Reading a nanobody interface on an NTF2 family protein

The starting design is a nanobody modelled against a nuclear transport factor 2 family protein from Empedobacter falsenii.

Starting nanobody: EVQLVESGGGLVQPGGSLRLSCTASGMENDNDIVGWYRQAPGNQRELAATIFIFDIEKYADSVKGRFTISRDKNTVYLQMNSLKPEDTAVYYCHLLRPLGRGTNRQYWGQGTQVTVSS

Target: MQQAHSIGDKDLTVVDKYIAPEYIQHNPNVADGSEAFKKAAEGWFKGAPKTKIDVQHIAAEGDLVFLHIKNINPDGSLKSTTDIFRLKDGKIVEHWDVHQDVPKESANLHTMF

Numbering runs sequentially along each chain, without an antibody scheme. CDR1 sits by the target's helical Lys17 and Tyr18, CDR2 covers a hydrophobic surface including strand residues Ile58, Val65 and Phe85, and CDR3 hydrogen-bonds to Gly62, Asp63 and Leu87. All structures and outcomes here are computed predictions, untested by experiment.

Each design is built on and compared with the current lead, initially the starting nanobody. Changed positions always belong to the nanobody, and the residues they touch to the target.

Q: Phe52 touches Ile58, Phe54 meets Tyr18, Trp44, Phe85 and Ile92, and Thr103 grazes Gly62 and Asp63. What does F52Y/F54L/T103K do?

A: It is predicted to be deleterious. Tyr52 and Lys103 keep the old contacts, but Leu54 loses Trp44 and Phe85, so it may fill the hydrophobic site less well.

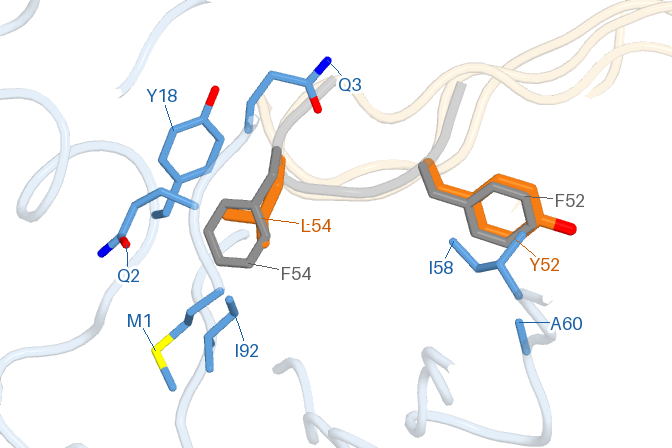
F54L and F52Y near target Tyr18, Ile58 and Ile92, with old side chains gray, new ones orange and target residues blue. In every panel, a dashed line is a polar contact in that particular model; a bond that most other predictions lack is treated as absent in the text.

Q: Asp30 forms a salt bridge with Lys17, Ile53 touches Val65, Phe85 and Leu87, and Asn104 hydrogen-bonds to Gly62. How does D30E/I53Y/N104Y fare?

A: The prediction is strongly deleterious, with no reliable placement on the target. The bulky tyrosines may crowd the interface, but no change is isolated.

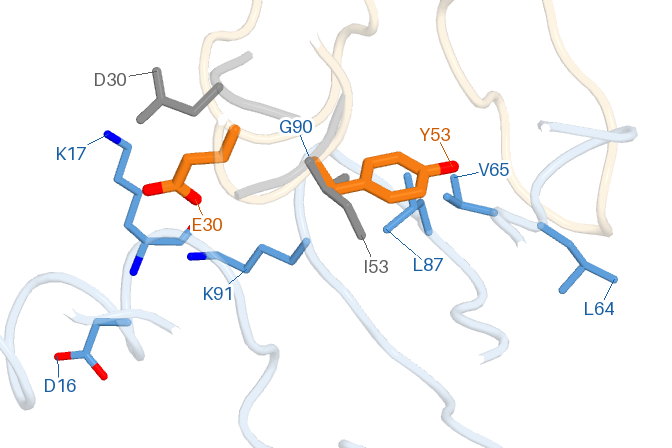
I53Y and D30E, laid onto the earlier pose, near target Lys17, Val65 and Leu87.

Q: D30Q/E57Y/P98H replaces that same aspartate, a glutamate without steady contacts, and the proline against Asp63 and Leu87. What follows?

A: This is also predicted to be strongly deleterious, leaving the binding mode uncertain. Losing proline's rigidity could unsettle CDR3, though the other changes may contribute.

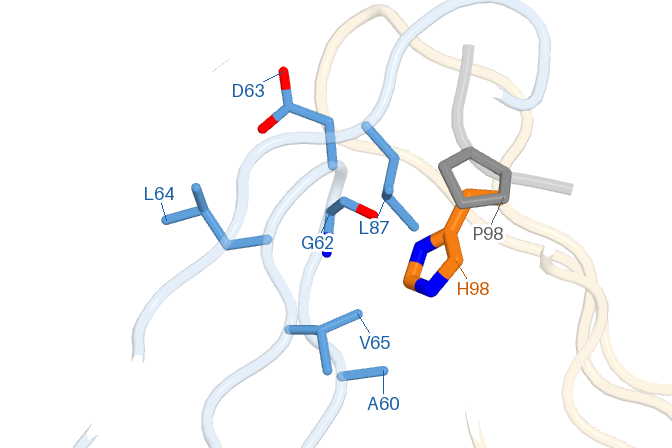
P98H near target Asp63, Val65 and Leu87.

Q: D30A/Y59F/R105E removes the salt bridge to Lys17 and alters two residues without steady target contacts. What is the effect?

A: It is predicted to be beneficial and becomes the current lead. Ala30 rests against Lys17 and Tyr18, and the nanobody's Asn31 gains a hydrogen bond to the Tyr18 backbone. The salt bridge appears dispensable, but credit cannot be divided.

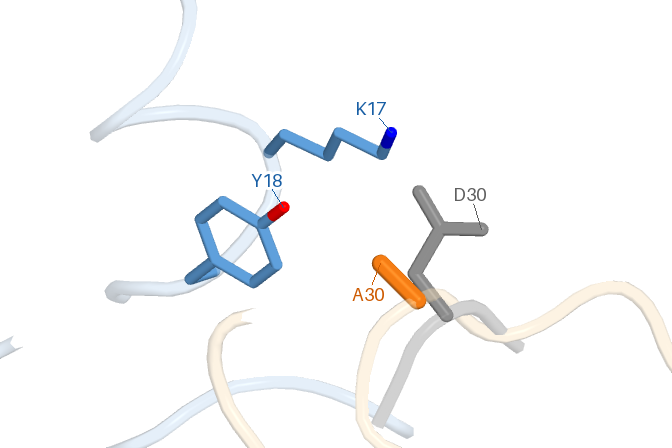
D30A beside target Lys17 and Tyr18.

Q: Phe54 now sits among Ala4, Tyr18, Ile19, Trp44, Phe45, Phe85 and Ile92. What happens with F54Y?

A: The change is predicted to be strongly deleterious. The nanobody shifts and Tyr54 has no steady contact, probably because burying a hydroxyl among these nonpolar groups is costly.

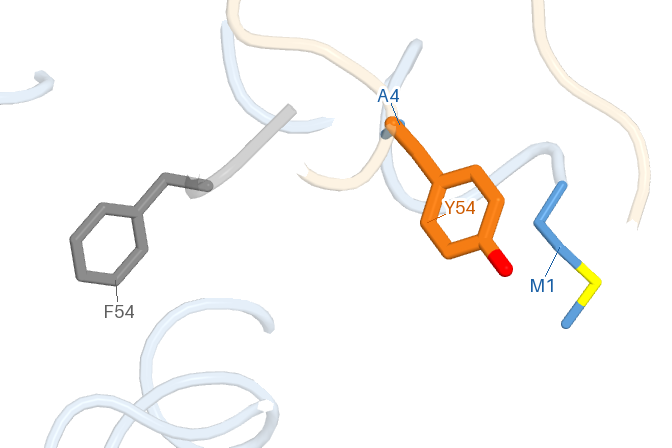
F54Y, with the old binder laid onto the new pose, near target Met1 and Ala4.

Q: Phe52 touches Ile58, Val65 and Leu67, Phe54 occupies its pocket, and Pro98 meets Asp63 and Leu87. How about F52M/F54V/P98V?

A: A strongly deleterious effect is predicted, and no dependable complex emerges. Hydrophobicity alone seems insufficient when all three rings are lost.

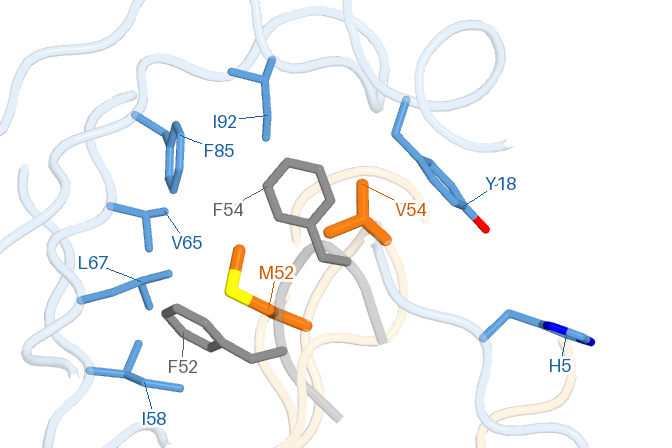
F54V and F52M near target Tyr18, Ile58, Val65 and Phe85.

Q: Asn31 hydrogen-bonds to the backbones of Tyr18 and Gly90. What does N31R/F54Y do to this site and Phe54's pocket?

A: The pair is predicted to be strongly deleterious, with no trustworthy docking. F54Y already does harm alone, so arginine's share is unknown.

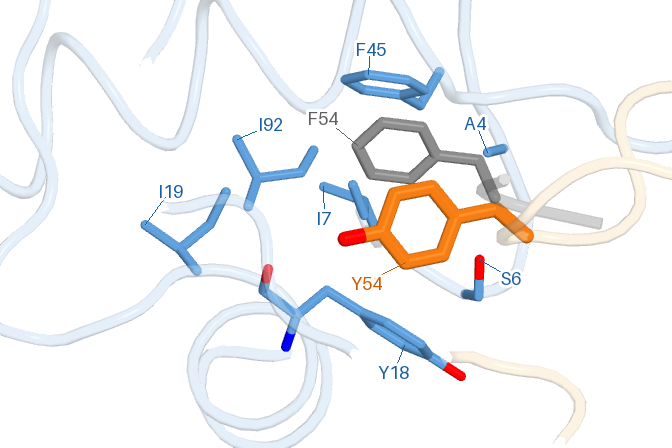
F54Y near target Tyr18, Ile19, Phe45 and Ile92.

Q: Leu99 only brushes Asp63, Leu87, Lys88 and Asp89. What comes of L99E?

A: It is predicted to be deleterious. Glu99 makes a backbone hydrogen bond with Gly62, but the nanobody's Phe52 loses Val65 and Leu67. Negative charge near the target's aspartates may disturb the fit.

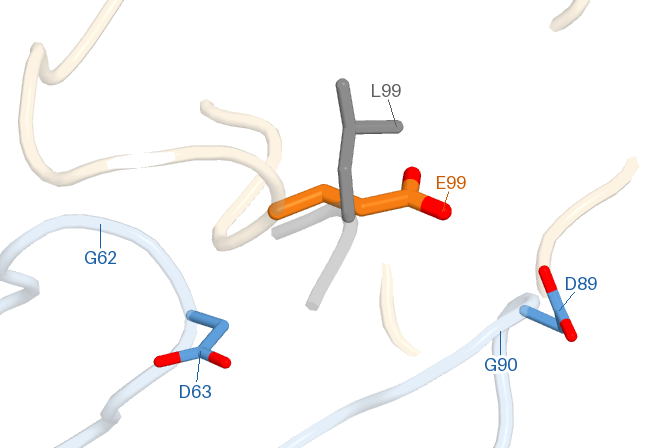
L99E near target Gly62, Asp63 and Asp89.

Q: Asn31 bonds to Tyr18 and Gly90, while Ile53 touches Val65, Leu67 and Phe85. How does N31G/I53L compare?

A: The pair is predicted to be beneficial and is carried forward. Both new residues make only faint contact, but the nanobody's Ile33 gains Ile58 and its Phe52 gains Leu87. The loops may settle better, through either change.

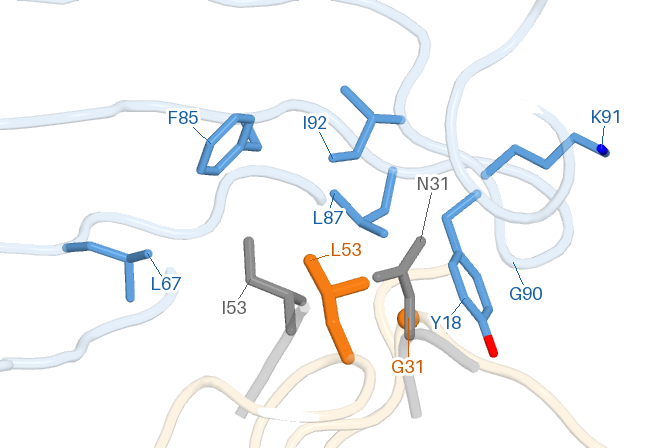
I53L and N31G near target Leu87, Gly90 and Ile92.

Q: Pro98 lies against Asp63 and Leu87, and the Gly102 backbone hydrogen-bonds to Asp63. What does P98L/G102R bring?

A: The predicted effect is strongly deleterious. Leu98 reaches Ala60, Val65 and Leu87, but Arg102 loses the Asp63 bond. Proline and glycine may together maintain the loop's shape.

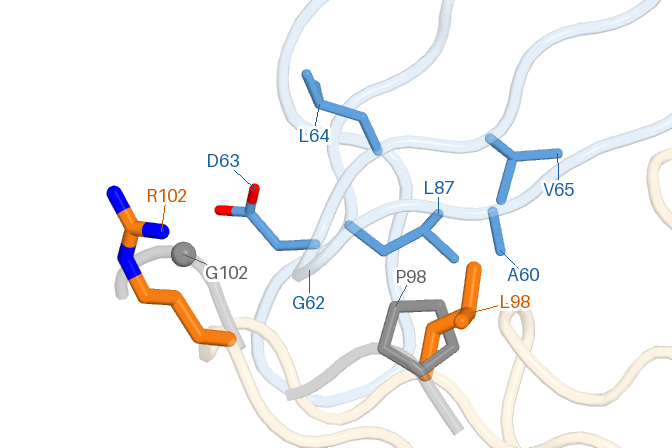
P98L and G102R near target Ala60, Asp63, Val65 and Leu87.

Q: Ala30 touches Tyr18, Lys58 lies along Val55, Gln56 and His57, and Thr103 skims Gly62 and Asp63. What about A30D/K58Y/T103R?

A: This is predicted to be neutral, so the current lead stays. Asp30 restores the Lys17 salt bridge and Tyr58 reaches target Ile58, which the nanobody's Ile33 and Phe52 lose. Gains and losses may cancel.

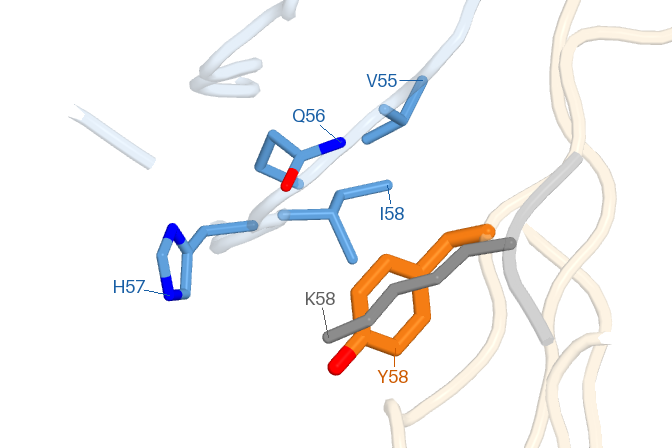
K58Y beside target Val55, Gln56, His57 and Ile58.

Q: Gly100 makes a backbone-to-backbone hydrogen bond with Leu87. What does G100N do?

A: It is predicted to be strongly deleterious. The bond disappears, and Asn100 only grazes Asp63, Leu87 and Lys88. This contact probably needs glycine's small size or backbone freedom.

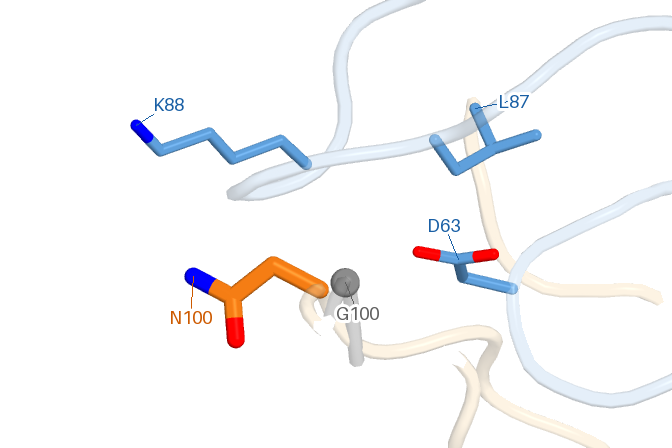
G100N near target Asp63, Leu87 and Lys88.

Q: Leu53 makes only slight contact with Ile92. What is the result of L53V?

A: The change is predicted to be beneficial, giving a new current lead. Val53 nestles against Tyr18, the nanobody's Gly31 gains a backbone hydrogen bond with Gly90, and its Phe54 reaches Val15. The shorter side chain probably lets its neighbours approach more closely.

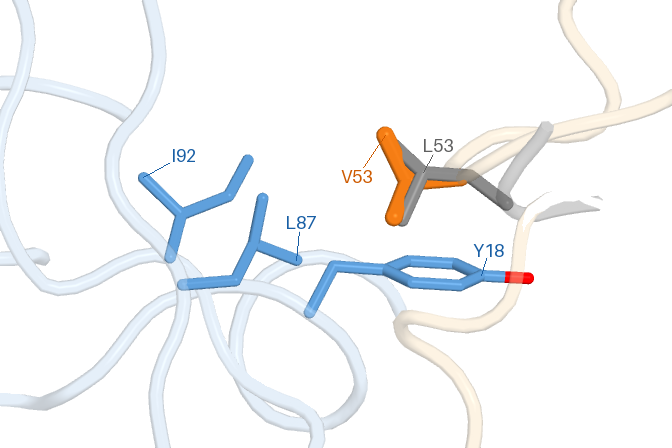
L53V near target Tyr18, Leu87 and Ile92.

Q: Ala30 now touches both Lys17 and Tyr18. How does A30D fare alone?

A: It is predicted to be neutral and is not kept. Asp30 holds both contacts without forming a salt bridge, while the nanobody's Glu28 loses its own to Lys17. Extra charge here seems to add little.

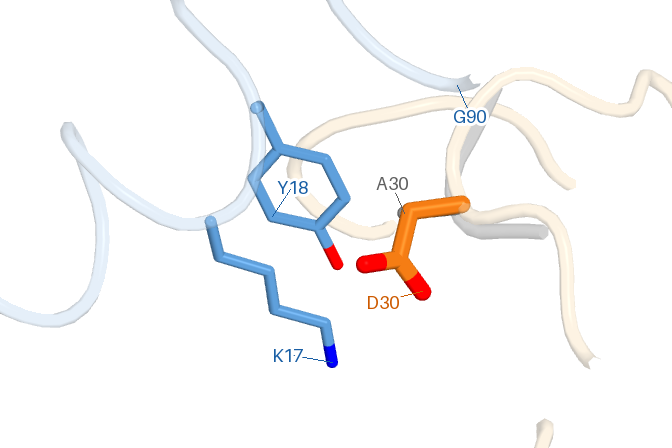
A30D near target Lys17, Tyr18 and Gly90.

Q: Gly31 bonds to Gly90, Ile33 touches Ile58 and Val65, and Pro98 meets Asp63 and Leu87. What follows from G31V/I33V/P98S?

A: A strongly deleterious result is predicted, with no credible arrangement of the complex. Valine may crowd Gly90, or serine may loosen CDR3.

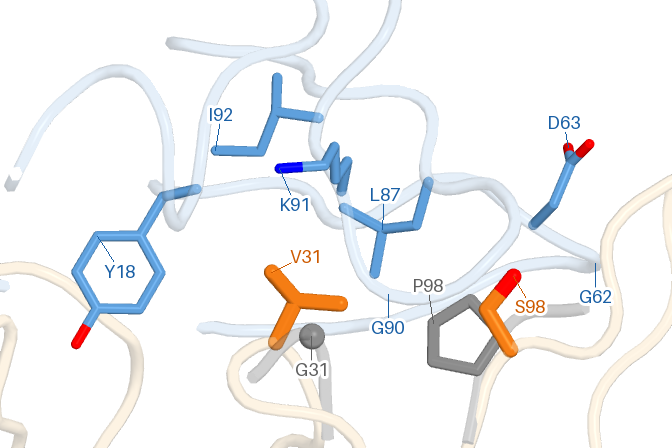
P98S and G31V near target Asp63, Leu87 and Gly90.

Q: Ile33 touches Ile58 and Val65, Lys58 runs along Val55 to His57, and the Arg101 backbone bonds to Asp63. What does I33L/K58Y/R101G do?

A: It is predicted to be beneficial and is kept. Leu33 and Gly101 preserve the old contacts, while Tyr58 covers Val55, Gln56 and target Ile58. The ring may suit this strand, but K58Y also appears in a neutral design, so it cannot take sole credit.

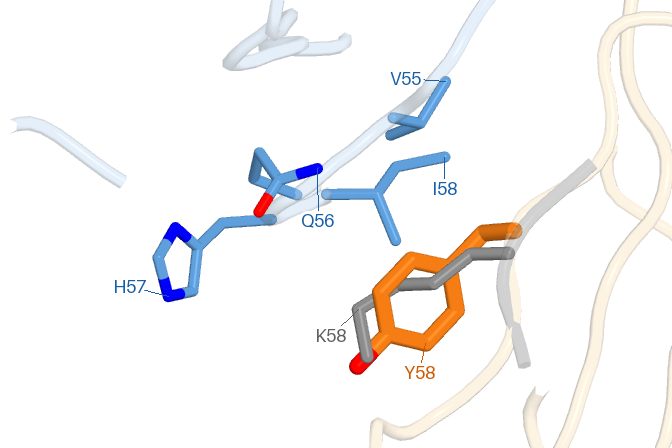
K58Y against target Val55, Gln56, His57 and Ile58.

This design is the best overall, predicted to be far better than the start and with a confidently modelled interface. It carries D30A/N31G/I33L/I53V/K58Y/Y59F/R101G/R105E.

Final nanobody: EVQLVESGGGLVQPGGSLRLSCTASGMENAGDLVGWYRQAPGNQRELAATIFVFDIEYFADSVKGRFTISRDKNTVYLQMNSLKPEDTAVYYCHLLRPLGGGTNEQYWGQGTQVTVSS

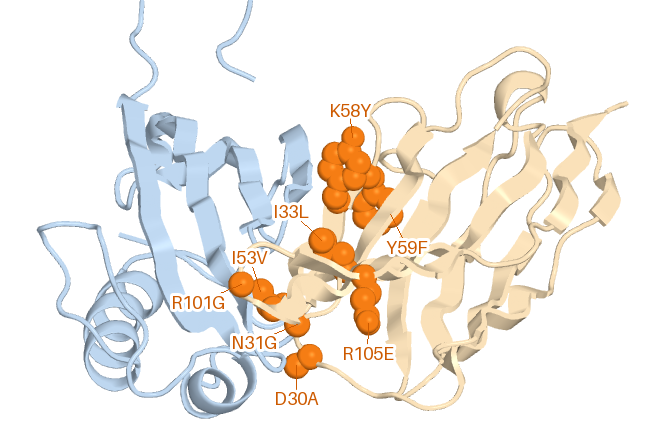
The final complex, with the target pale blue, the nanobody pale orange and side chains differing from the start as orange spheres.

For this target, the predictions favor a hydrophobic centre bordered by backbone hydrogen bonds. The nanobody's Phe54 fills the pocket around target Val15, Tyr18, Ile19 and Phe37, with valine preferred to leucine at neighbouring position 53. Its Leu33, Phe52, Ile56 and Tyr58 supply nonpolar surface over the target's strands, including Ile58, Val65 and Leu67. Glycines at 31 and 100 to 102 bring the backbone to target Gly90, Leu87 and Asp63, and Asn104 bonds to Gly62.

The predictions argue against tyrosine at nanobody position 54, glutamate at 99 and asparagine at 100, and they show no gain from aspartate at 30. Pro98 is safest retained, since every design replacing it fares much worse, although always alongside other changes.